# Tuning a nanobody against an archaeal cupin

The target is a cupin domain-containing protein from Archaea, possibly a single domain of it. The binder is a 118-residue nanobody, numbered sequentially rather than by an antibody scheme. All structures and binding effects here are computed, and only experiments could confirm them.

Target sequence: MGFKAVPYTDVELENVTEEGAEGAKIRWLISKKDQATRFAMRYFEIAEGGHSPLHTHPWEHEVFVMKGKCKVVCDGEESVLTEGGVIFVPENTKHNFQNIGEGELHFICVVPMMD

Starting nanobody: EVQLQESGGGLVQAGGSLRLSCAASGSTISLYMMGWYRQAPGKQREVVAVITSSGKTYYVDSVKGRFTISRDNAKNTVYLQMNSLKPEDTAVYYCNVYDDNGLGPTEWGKGTLVTVSS

Predicted structure:
């Protein structure tokens, strides 16, 4: 049975190890480990002054900002969002998420499983 | 821990073809998504093609119809067939392994240079 209903804080917080990340941590809220087949849901915690890698890949992101102040860069265009902000990053675009506020930036990020 | 070694790069005239190989050692790649990225002079590394563990393929628009990614799990190897090469394809090509569910490359090869002359 693959049912899961837990507080997000029960899911292990891990360092983001991808080259180019700074001060970024991740919780794999729902992933392949939970037998999910279509989407992975991730929770990012980015320290003050931190950011995700600036990179491209062949999948999209759906992002909801939980707290803090996020600057998103996508193919050179920038936007700033705070709590309640939504962000769509198309596949194959050069992007990152930057914490430009005081304190931590938290956001939910949903990506497709590519299989 | 997976170690990756690319080969097959070289100098080719525009319109030509090359086949890149990425041999993996240290672990079997059959369960992992694999990719090819490239880095042109003065630019950042960009995705070119991705192949999933089940064999589904994804390409950046600039190479669709010209490049083909494939895998041979028995040989623990990933390939990039590059046809109709253009000077804009000149770059160092890197093979990578993704983590589970493809959230970011975790291992990279050392790269192989492809130069396309006009």
């Amino acid at each position: 049975m693959g049912f899961k209903a837990v507080p997000y804080t029960d899911v292990e917080l891990e360092n983001v190890t991808e080259e180019g990340a700074e001060g970024a941590k991740i919780r794999w809220l729902i992933s392949k480990k939970d037998q999910a087949t279509r989407f992975a849901m991730r929770y990012f915690e980015i320290a003050e002054g931190g950011h995700s890698p600036l990179h491209t890949h062949p999948w999209e992101h759906e992002v909801f900002v939980m707290k803090g102040k996020c600057k998103v860069v996508c193919d050179g265009e920038e936007s700033v969002l705070t709590e309640g902000g939504v962000i769509f990053v198309p596949e194959n675009t050069k992007h990152n998420f930057q914490n430009i506020g005081e304190g931590e930036l938290h956001f939910i990020c949903v990506v497709p499983m590519m299989d | 821990e997976v170690q990756l070694q690319e080969s097959g790069g070289g100098l080719v005239q525009a319109g030509g073809s090359l086949r890149l190989s990425c041999a993996a050692s240290g672990s079997t790649i059959s369960l992992y998504m694999m990719g090819w990225y490239r880095q042109a002079p003065g630019k950042q590394r960009e995705v070119v093609a991705v192949i999933t563990s089940s064999g589904k393929t994804y390409y950046v628009d600039s190479v669709k119809g010209r490049f083909t990614i494939s895998r041979d799990n028995a040989k623990n190897t990933v390939y990039l067939q590059m046809n109709s090469l253009k000077p804009e394809d000149t770059a160092v090509y890197y093979c990578n392994v993704y983590d589970d569910n493809g959230l970011g490359p975790t291992e990279w090869g050392k790269g192989t240079l492809v130069t396309v002359s006009s």

The nanobody uses both framework and CDR loops. Framework residues Tyr37 and Val47 hydrogen-bond to the target's Thr56, while CDR2 gathers around the target's Pro58, Met114 and terminal Asp115. Met33 in CDR1 and Tyr98 in CDR3 lean on the target's Trp59, and Leu103 reaches its strands near Trp28.

Each step modifies the reference, meaning the best design so far.

## Step 1: S53D + K56Y

In CDR2, Ser53 hydrogen-bonds to the target's Asp115, and Lys56 grazes Met114 and Asp115. Predicted binding after S53D + K56Y is worse than that of the reference.

The variant has no reliable modelled placement. Repulsion between Asp53 and the target's Asp115 is plausible, but either change could be responsible.

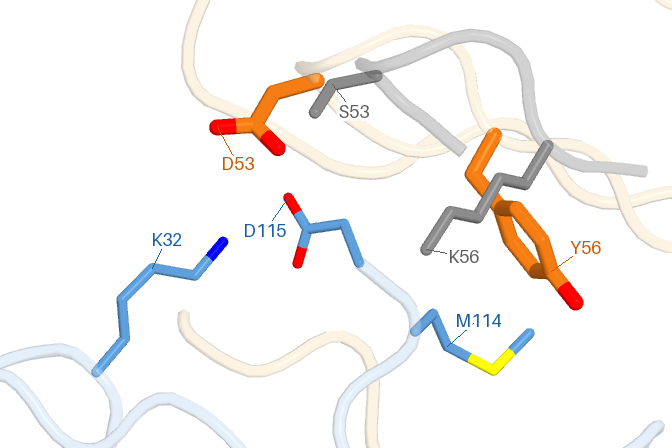
S53D + K56Y near target residues Lys32, Met114 and Asp115, with old side chains gray, new ones orange and the target's blue. The close-ups each come from a single predicted structure, whose polar contacts are dashed; only those that persist from model to model count as bonds in the text.

## Step 2: L103F

Leu103 in CDR3 rests against the target's Trp28, Arg42 and Val111. Against the reference, the L103F variant ties on predicted affinity.

Phenylalanine keeps Trp28 and Val111 and trades Arg42 for Ala40 and Met113, apparently an even exchange. Leucine stays.

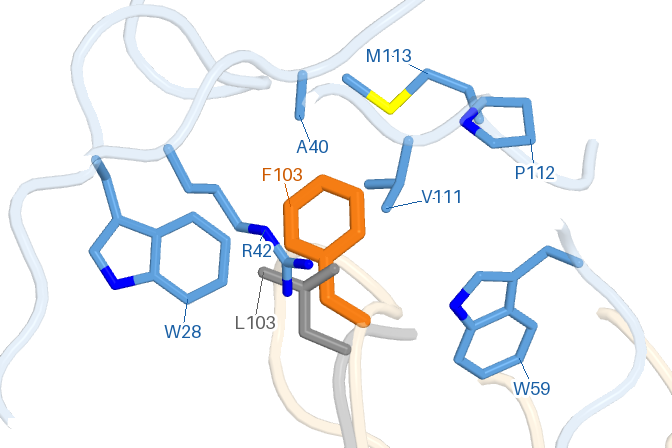
L103F among target residues including Trp28, Ala40, Val111 and Met113.

## Step 3: K56E + G102N

Lys56 lies at the edge of the target's Met114 and Asp115, and Gly102 in CDR3 skims its Trp59. The K56E + G102N variant is predicted to be the weaker binder.

Its position on the target is uncertain. Swapping a positive charge for a negative one near Asp115 may hurt, though the asparagine could contribute too.

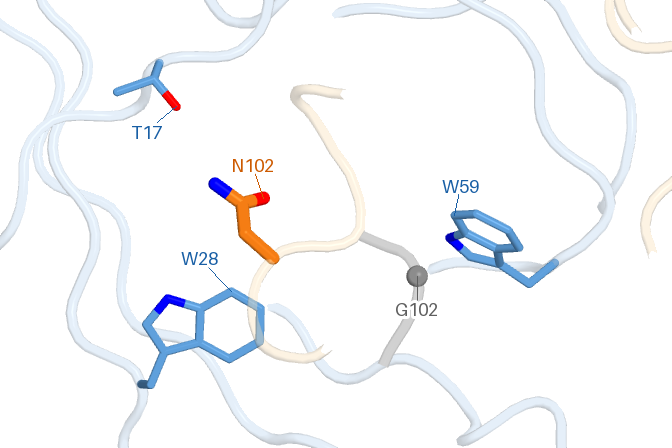
G102N laid onto the earlier design's pose, near target residues Thr17, Trp28 and Trp59.

## Step 4: T52R

Thr52 in CDR2 nestles against the target's Met114 and Asp115, hydrogen-bonding to the latter. What T52R does, basically, is sharply reduce predicted binding.

No dependable pose emerges. Arginine beside aspartate sounds attractive, but its long side chain probably cannot fit where the compact threonine sits.

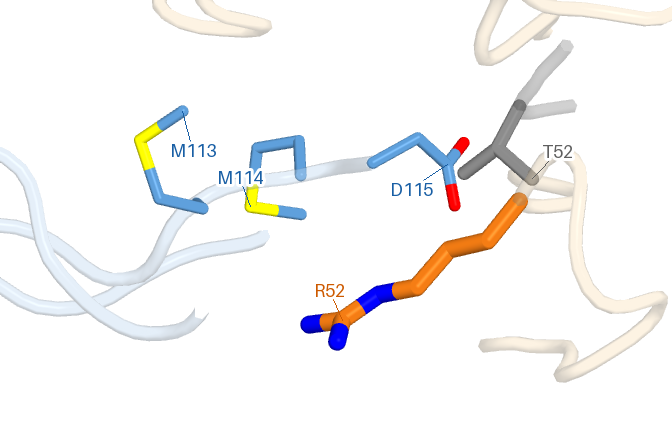
T52R beside target residues Met113, Met114 and Asp115.

## Step 5: S53F + Y58R

Ser53 bonds to the target's Asp115. Tyr58, also in CDR2, lies against the target's Pro58 and Met114 and hydrogen-bonds to the Met114 backbone. Computed binding after S53F + Y58R is worse than the reference's.

The complex cannot be modelled with confidence. Removing both hydroxyls and the tyrosine ring may undermine CDR2's grip, but the two effects cannot be separated.

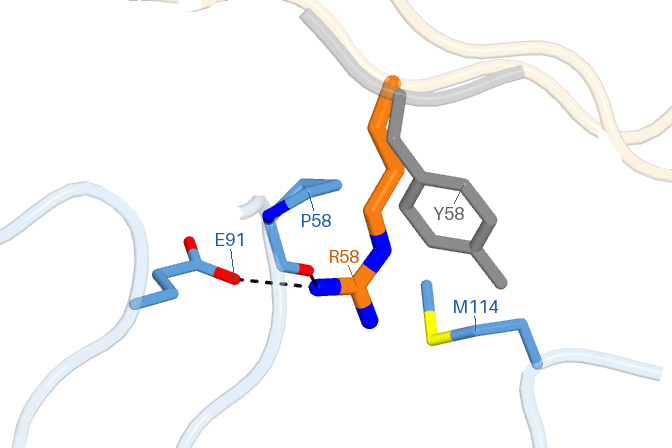
Y58R near target residues Pro58, Glu91 and Met114.

## Step 6: G102V

Gly102 has only a glancing contact with the target's Trp59. The G102V variant ties with the reference on modelled affinity.

Valine brushes the target's Trp28, Arg42, Trp59 and Met114 without settling against any, which may be why it adds nothing. Glycine is kept.

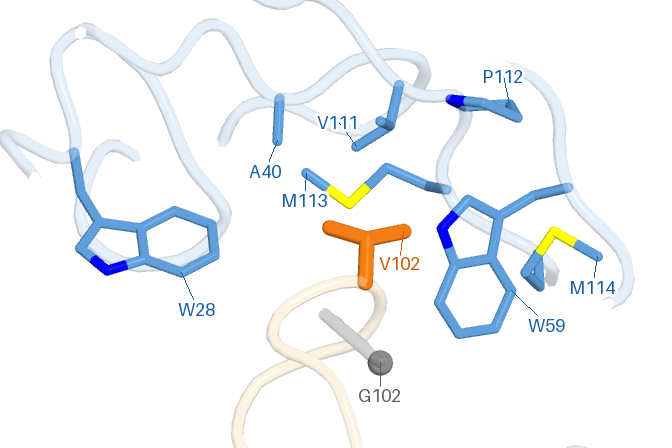
G102V near target residues including Trp28, Trp59 and Met114.

## Step 7: K56L + D100N

Lys56 sits loosely by the target's Met114 and Asp115, and Asp100 in CDR3 just reaches its Lys32. Built from the reference, the K56L + D100N variant is expected to bind more weakly.

Again the placement is unreliable. Each change removes a charge near an opposite one on the target. Every Lys56 replacement so far has lost ground, but always with a second change alongside.

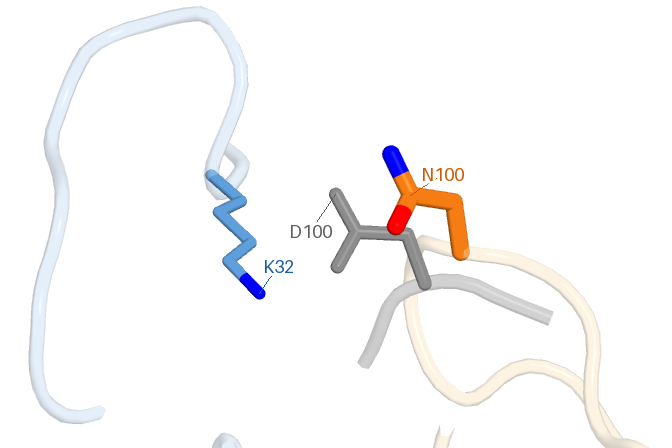
D100N beside the target's Lys32.

## Step 8: D99L

Asp99 in CDR3 makes faint contact with the target's Trp28. D99L basically leaves predicted binding as it was.

The leucine finds no lasting partner. The binder's Gly102 gains a backbone hydrogen bond to the target's Arg42 while Leu103 loses Val111, shifts that may cancel. The change is dropped.

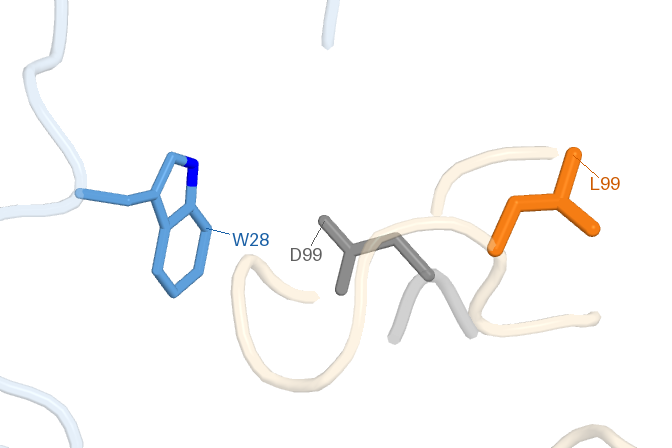
D99L near the target's Trp28.

## Step 9: Y59M

The binder's Tyr59, in CDR2, only grazes the target's Asn92. Predicted binding after Y59M is on par with that of the reference.

Methionine makes no consistent target contact, suggesting a peripheral position. Tyrosine stays.

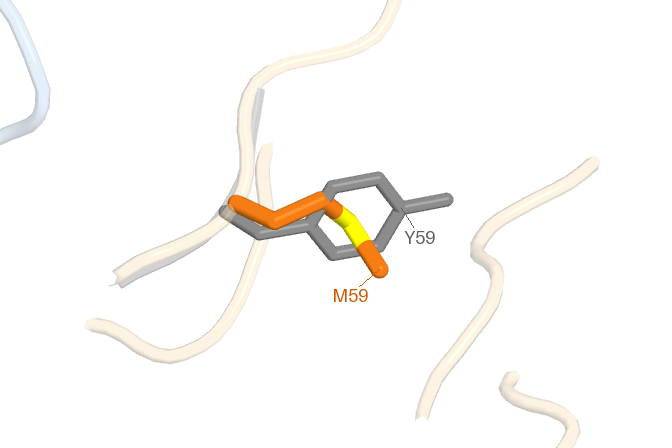
Y59M, with no target residue close enough to draw.

## Step 10: N101D + P105I

In CDR3, Asn101 skims the target's Ser31, Lys32 and Met113, and Pro105 skims its Glu18. Against the reference, the N101D + P105I variant wins on predicted affinity and takes its place.

Asp101 lies loosely near the target's Trp28, Ser31, Lys32 and Lys33, Ile105 still only brushes Glu18, and Leu103 now meets Trp59. A negative charge may suit those lysines, and removing proline may let the loop resettle. Neither change can be credited alone.

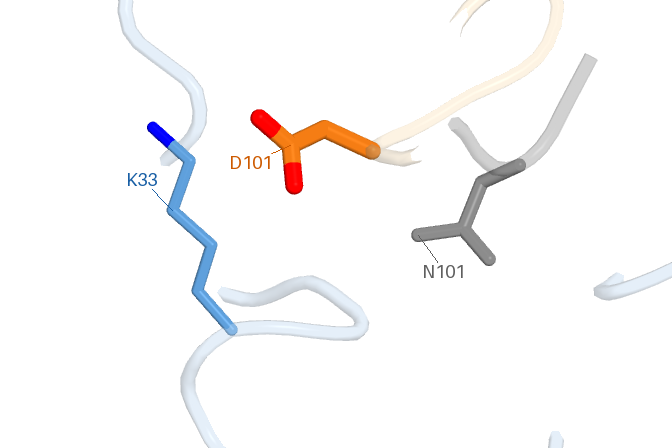
N101D near the target's Lys33, with the old binder laid onto the new pose.

## Step 11: D100Q

In the new reference, the backbone of Asp100 hydrogen-bonds to the target's Lys32. The D100Q variant is predicted to be neither stronger nor weaker.

Glutamine retains only a light touch on Lys32, so neither that bond nor the charge seems essential. Aspartate remains.

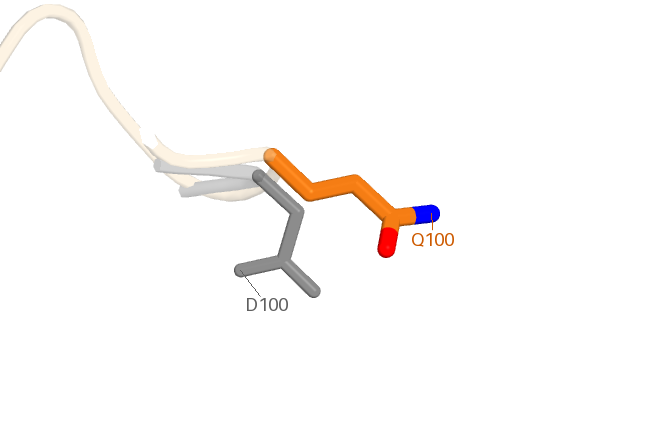
D100Q, with no target residue near enough to show.

## Step 12: L103F

Leu103 now sits against the target's Trp59 and Val111. What L103F does here is boost predicted binding, and it joins the reference.

The ring contacts the target's Trp28, Ala40, Trp59, Val111, Pro112 and Met113, a largely hydrophobic pocket. The same change was neutral in step 2, so N101D + P105I has probably positioned the loop to make better use of a larger side chain.

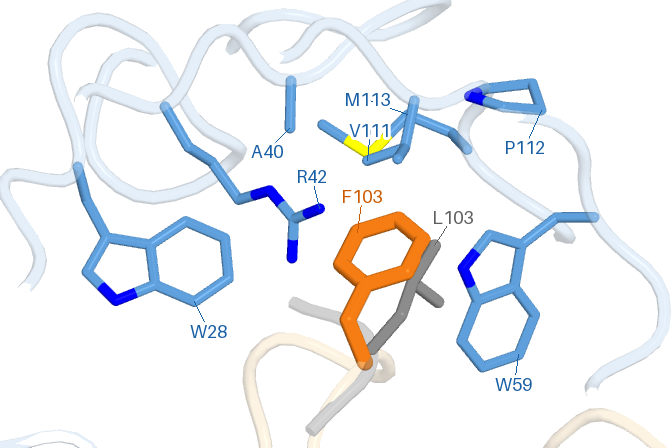
L103F among target residues including Trp28, Trp59, Val111, Pro112 and Met113.

## Step 13: Y98V

Tyr98 in CDR3 leans on the target's Trp59. Modelled binding after Y98V is worse than that of the reference.

Valine still touches Trp59, and the binder's Asp100 swaps its backbone bond to the target's Lys32 for a salt bridge. A small branched side chain probably covers tryptophan less well than an aromatic ring does.

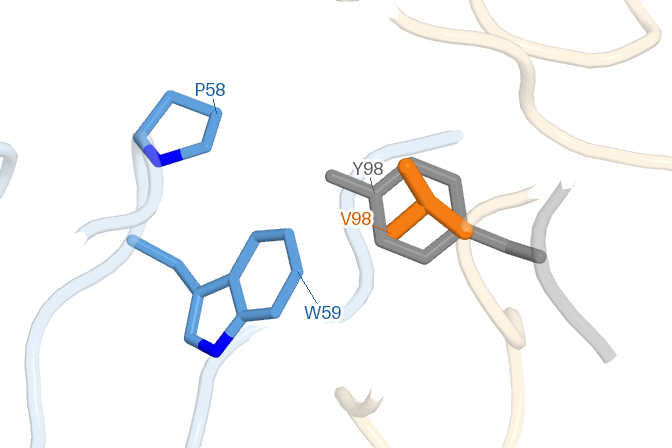
Y98V beside target residues Pro58 and Trp59.

## Step 14: D101W

Asp101 rests against the target's Trp28. The D101W variant loses to the reference on predicted affinity.

Tryptophan contacts both Trp28 and Lys33 of the target, so contacts alone do not explain the loss. Giving up a negative charge near lysine may cost more than this ring returns.

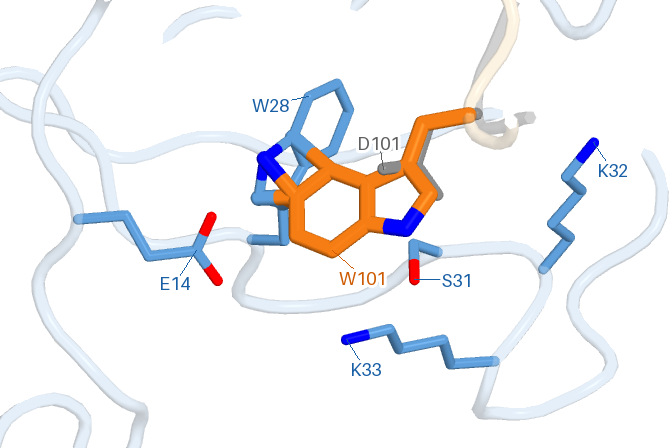
D101W near target residues including Trp28, Lys32 and Lys33.

## Step 15: G104M

Gly104 in CDR3 just brushes the target's Glu18. The G104M variant is predicted to be the stronger binder and becomes the reference.

Methionine reaches the target's Val16 and Phe44, nonpolar surface that glycine left unused. Hydrogen bonds also appear from the Ile105 backbone to the target's Glu18, and from framework Trp108 to its Glu19. The new side chain likely anchors this stretch of the loop.

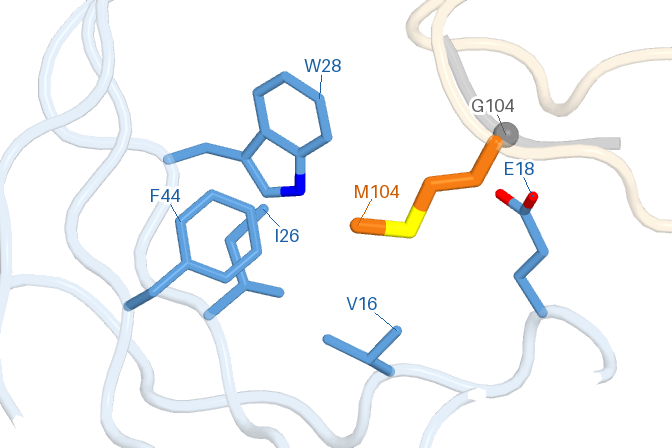
G104M among target residues including Val16, Glu18 and Phe44.

## Step 16: S53W

Ser53 still hydrogen-bonds to the target's Asp115. S53W basically leaves computed binding unchanged.

Tryptophan also bonds to Asp115, and lies against both it and the target's Lys32. Bulk is apparently tolerated here, at least when the hydrogen bond survives. Serine is kept.

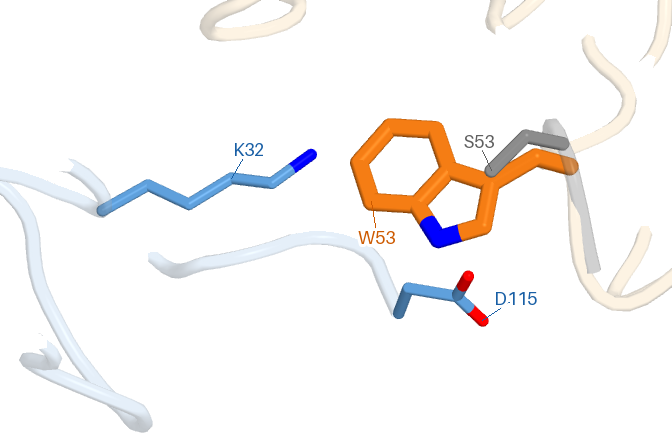
S53W beside target residues Lys32 and Asp115.

## Step 17: D100G + D101Y

The Asp100 backbone bonds to the target's Lys32, while Asp101 touches its Trp28 and forms a salt bridge with Lys33. Predicted binding after D100G + D101Y is on par with the reference, which stands.

Glycine preserves the backbone bond. Tyrosine hydrogen-bonds to the target's Glu14 and contacts Trp28, Ser31 and Lys33, while Phe103 picks up Ala40. These gains may offset the lost salt bridge, though glycine's part is unknown.

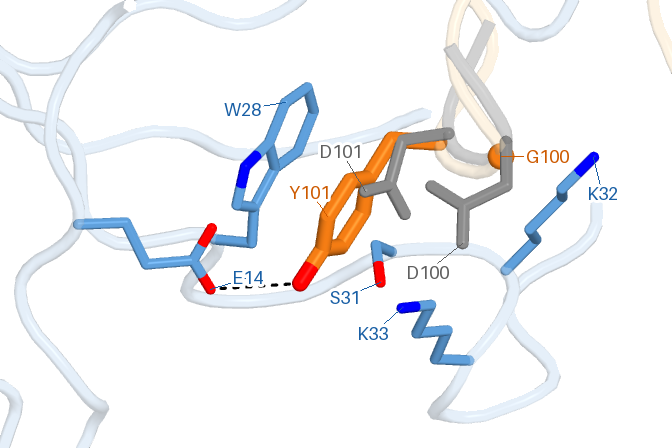
D100G + D101Y near target residues including Glu14, Trp28, Lys32 and Lys33.

## The resulting design

The best design comes from step 15 and carries N101D + L103F + G104M + P105I, all in CDR3. Its interface is modelled confidently, and it is predicted to bind far better than the start.

Final nanobody: EVQLQESGGGLVQAGGSLRLSCAASGSTISLYMMGWYRQAPGKQREVVAVITSSGKTYYVDSVKGRFTISRDNAKNTVYLQMNSLKPEDTAVYYCNVYDDDGFMITEWGKGTLVTVSS

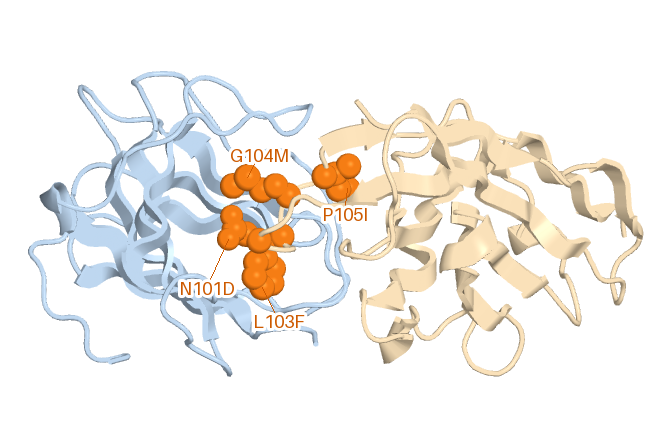
The final complex, with the target pale blue, the binder pale orange and changed side chains as orange spheres.

## What this target wants

The predictions favor hydrophobic side chains that reach the target's nonpolar patches: Phe103 in the pocket around Trp28 and Val111, Met104 against Val16 and Phe44, and aromatic Tyr98 on Trp59. Phe103 pays off in the loop carrying Asp101, near the target's Lys33, and Ile105, beside its Glu18.

They also favor keeping CDR2's hydrogen bonds, with compact Thr52 and the serines at 53 and 54 facing the target's Asp115, and Tyr58 on its Met114. The framework contacts from Tyr37, Gln44, Val47 and Val60 persist but were never varied.

The changes to avoid are arginine at binder position 52, valine at 98 and tryptophan at 101. Replacing Lys56 or Tyr58 looks risky, though that evidence comes only from paired changes. Single changes at binder positions 59, 99, 100 and 102, which add no firm side-chain contact, make little predicted difference.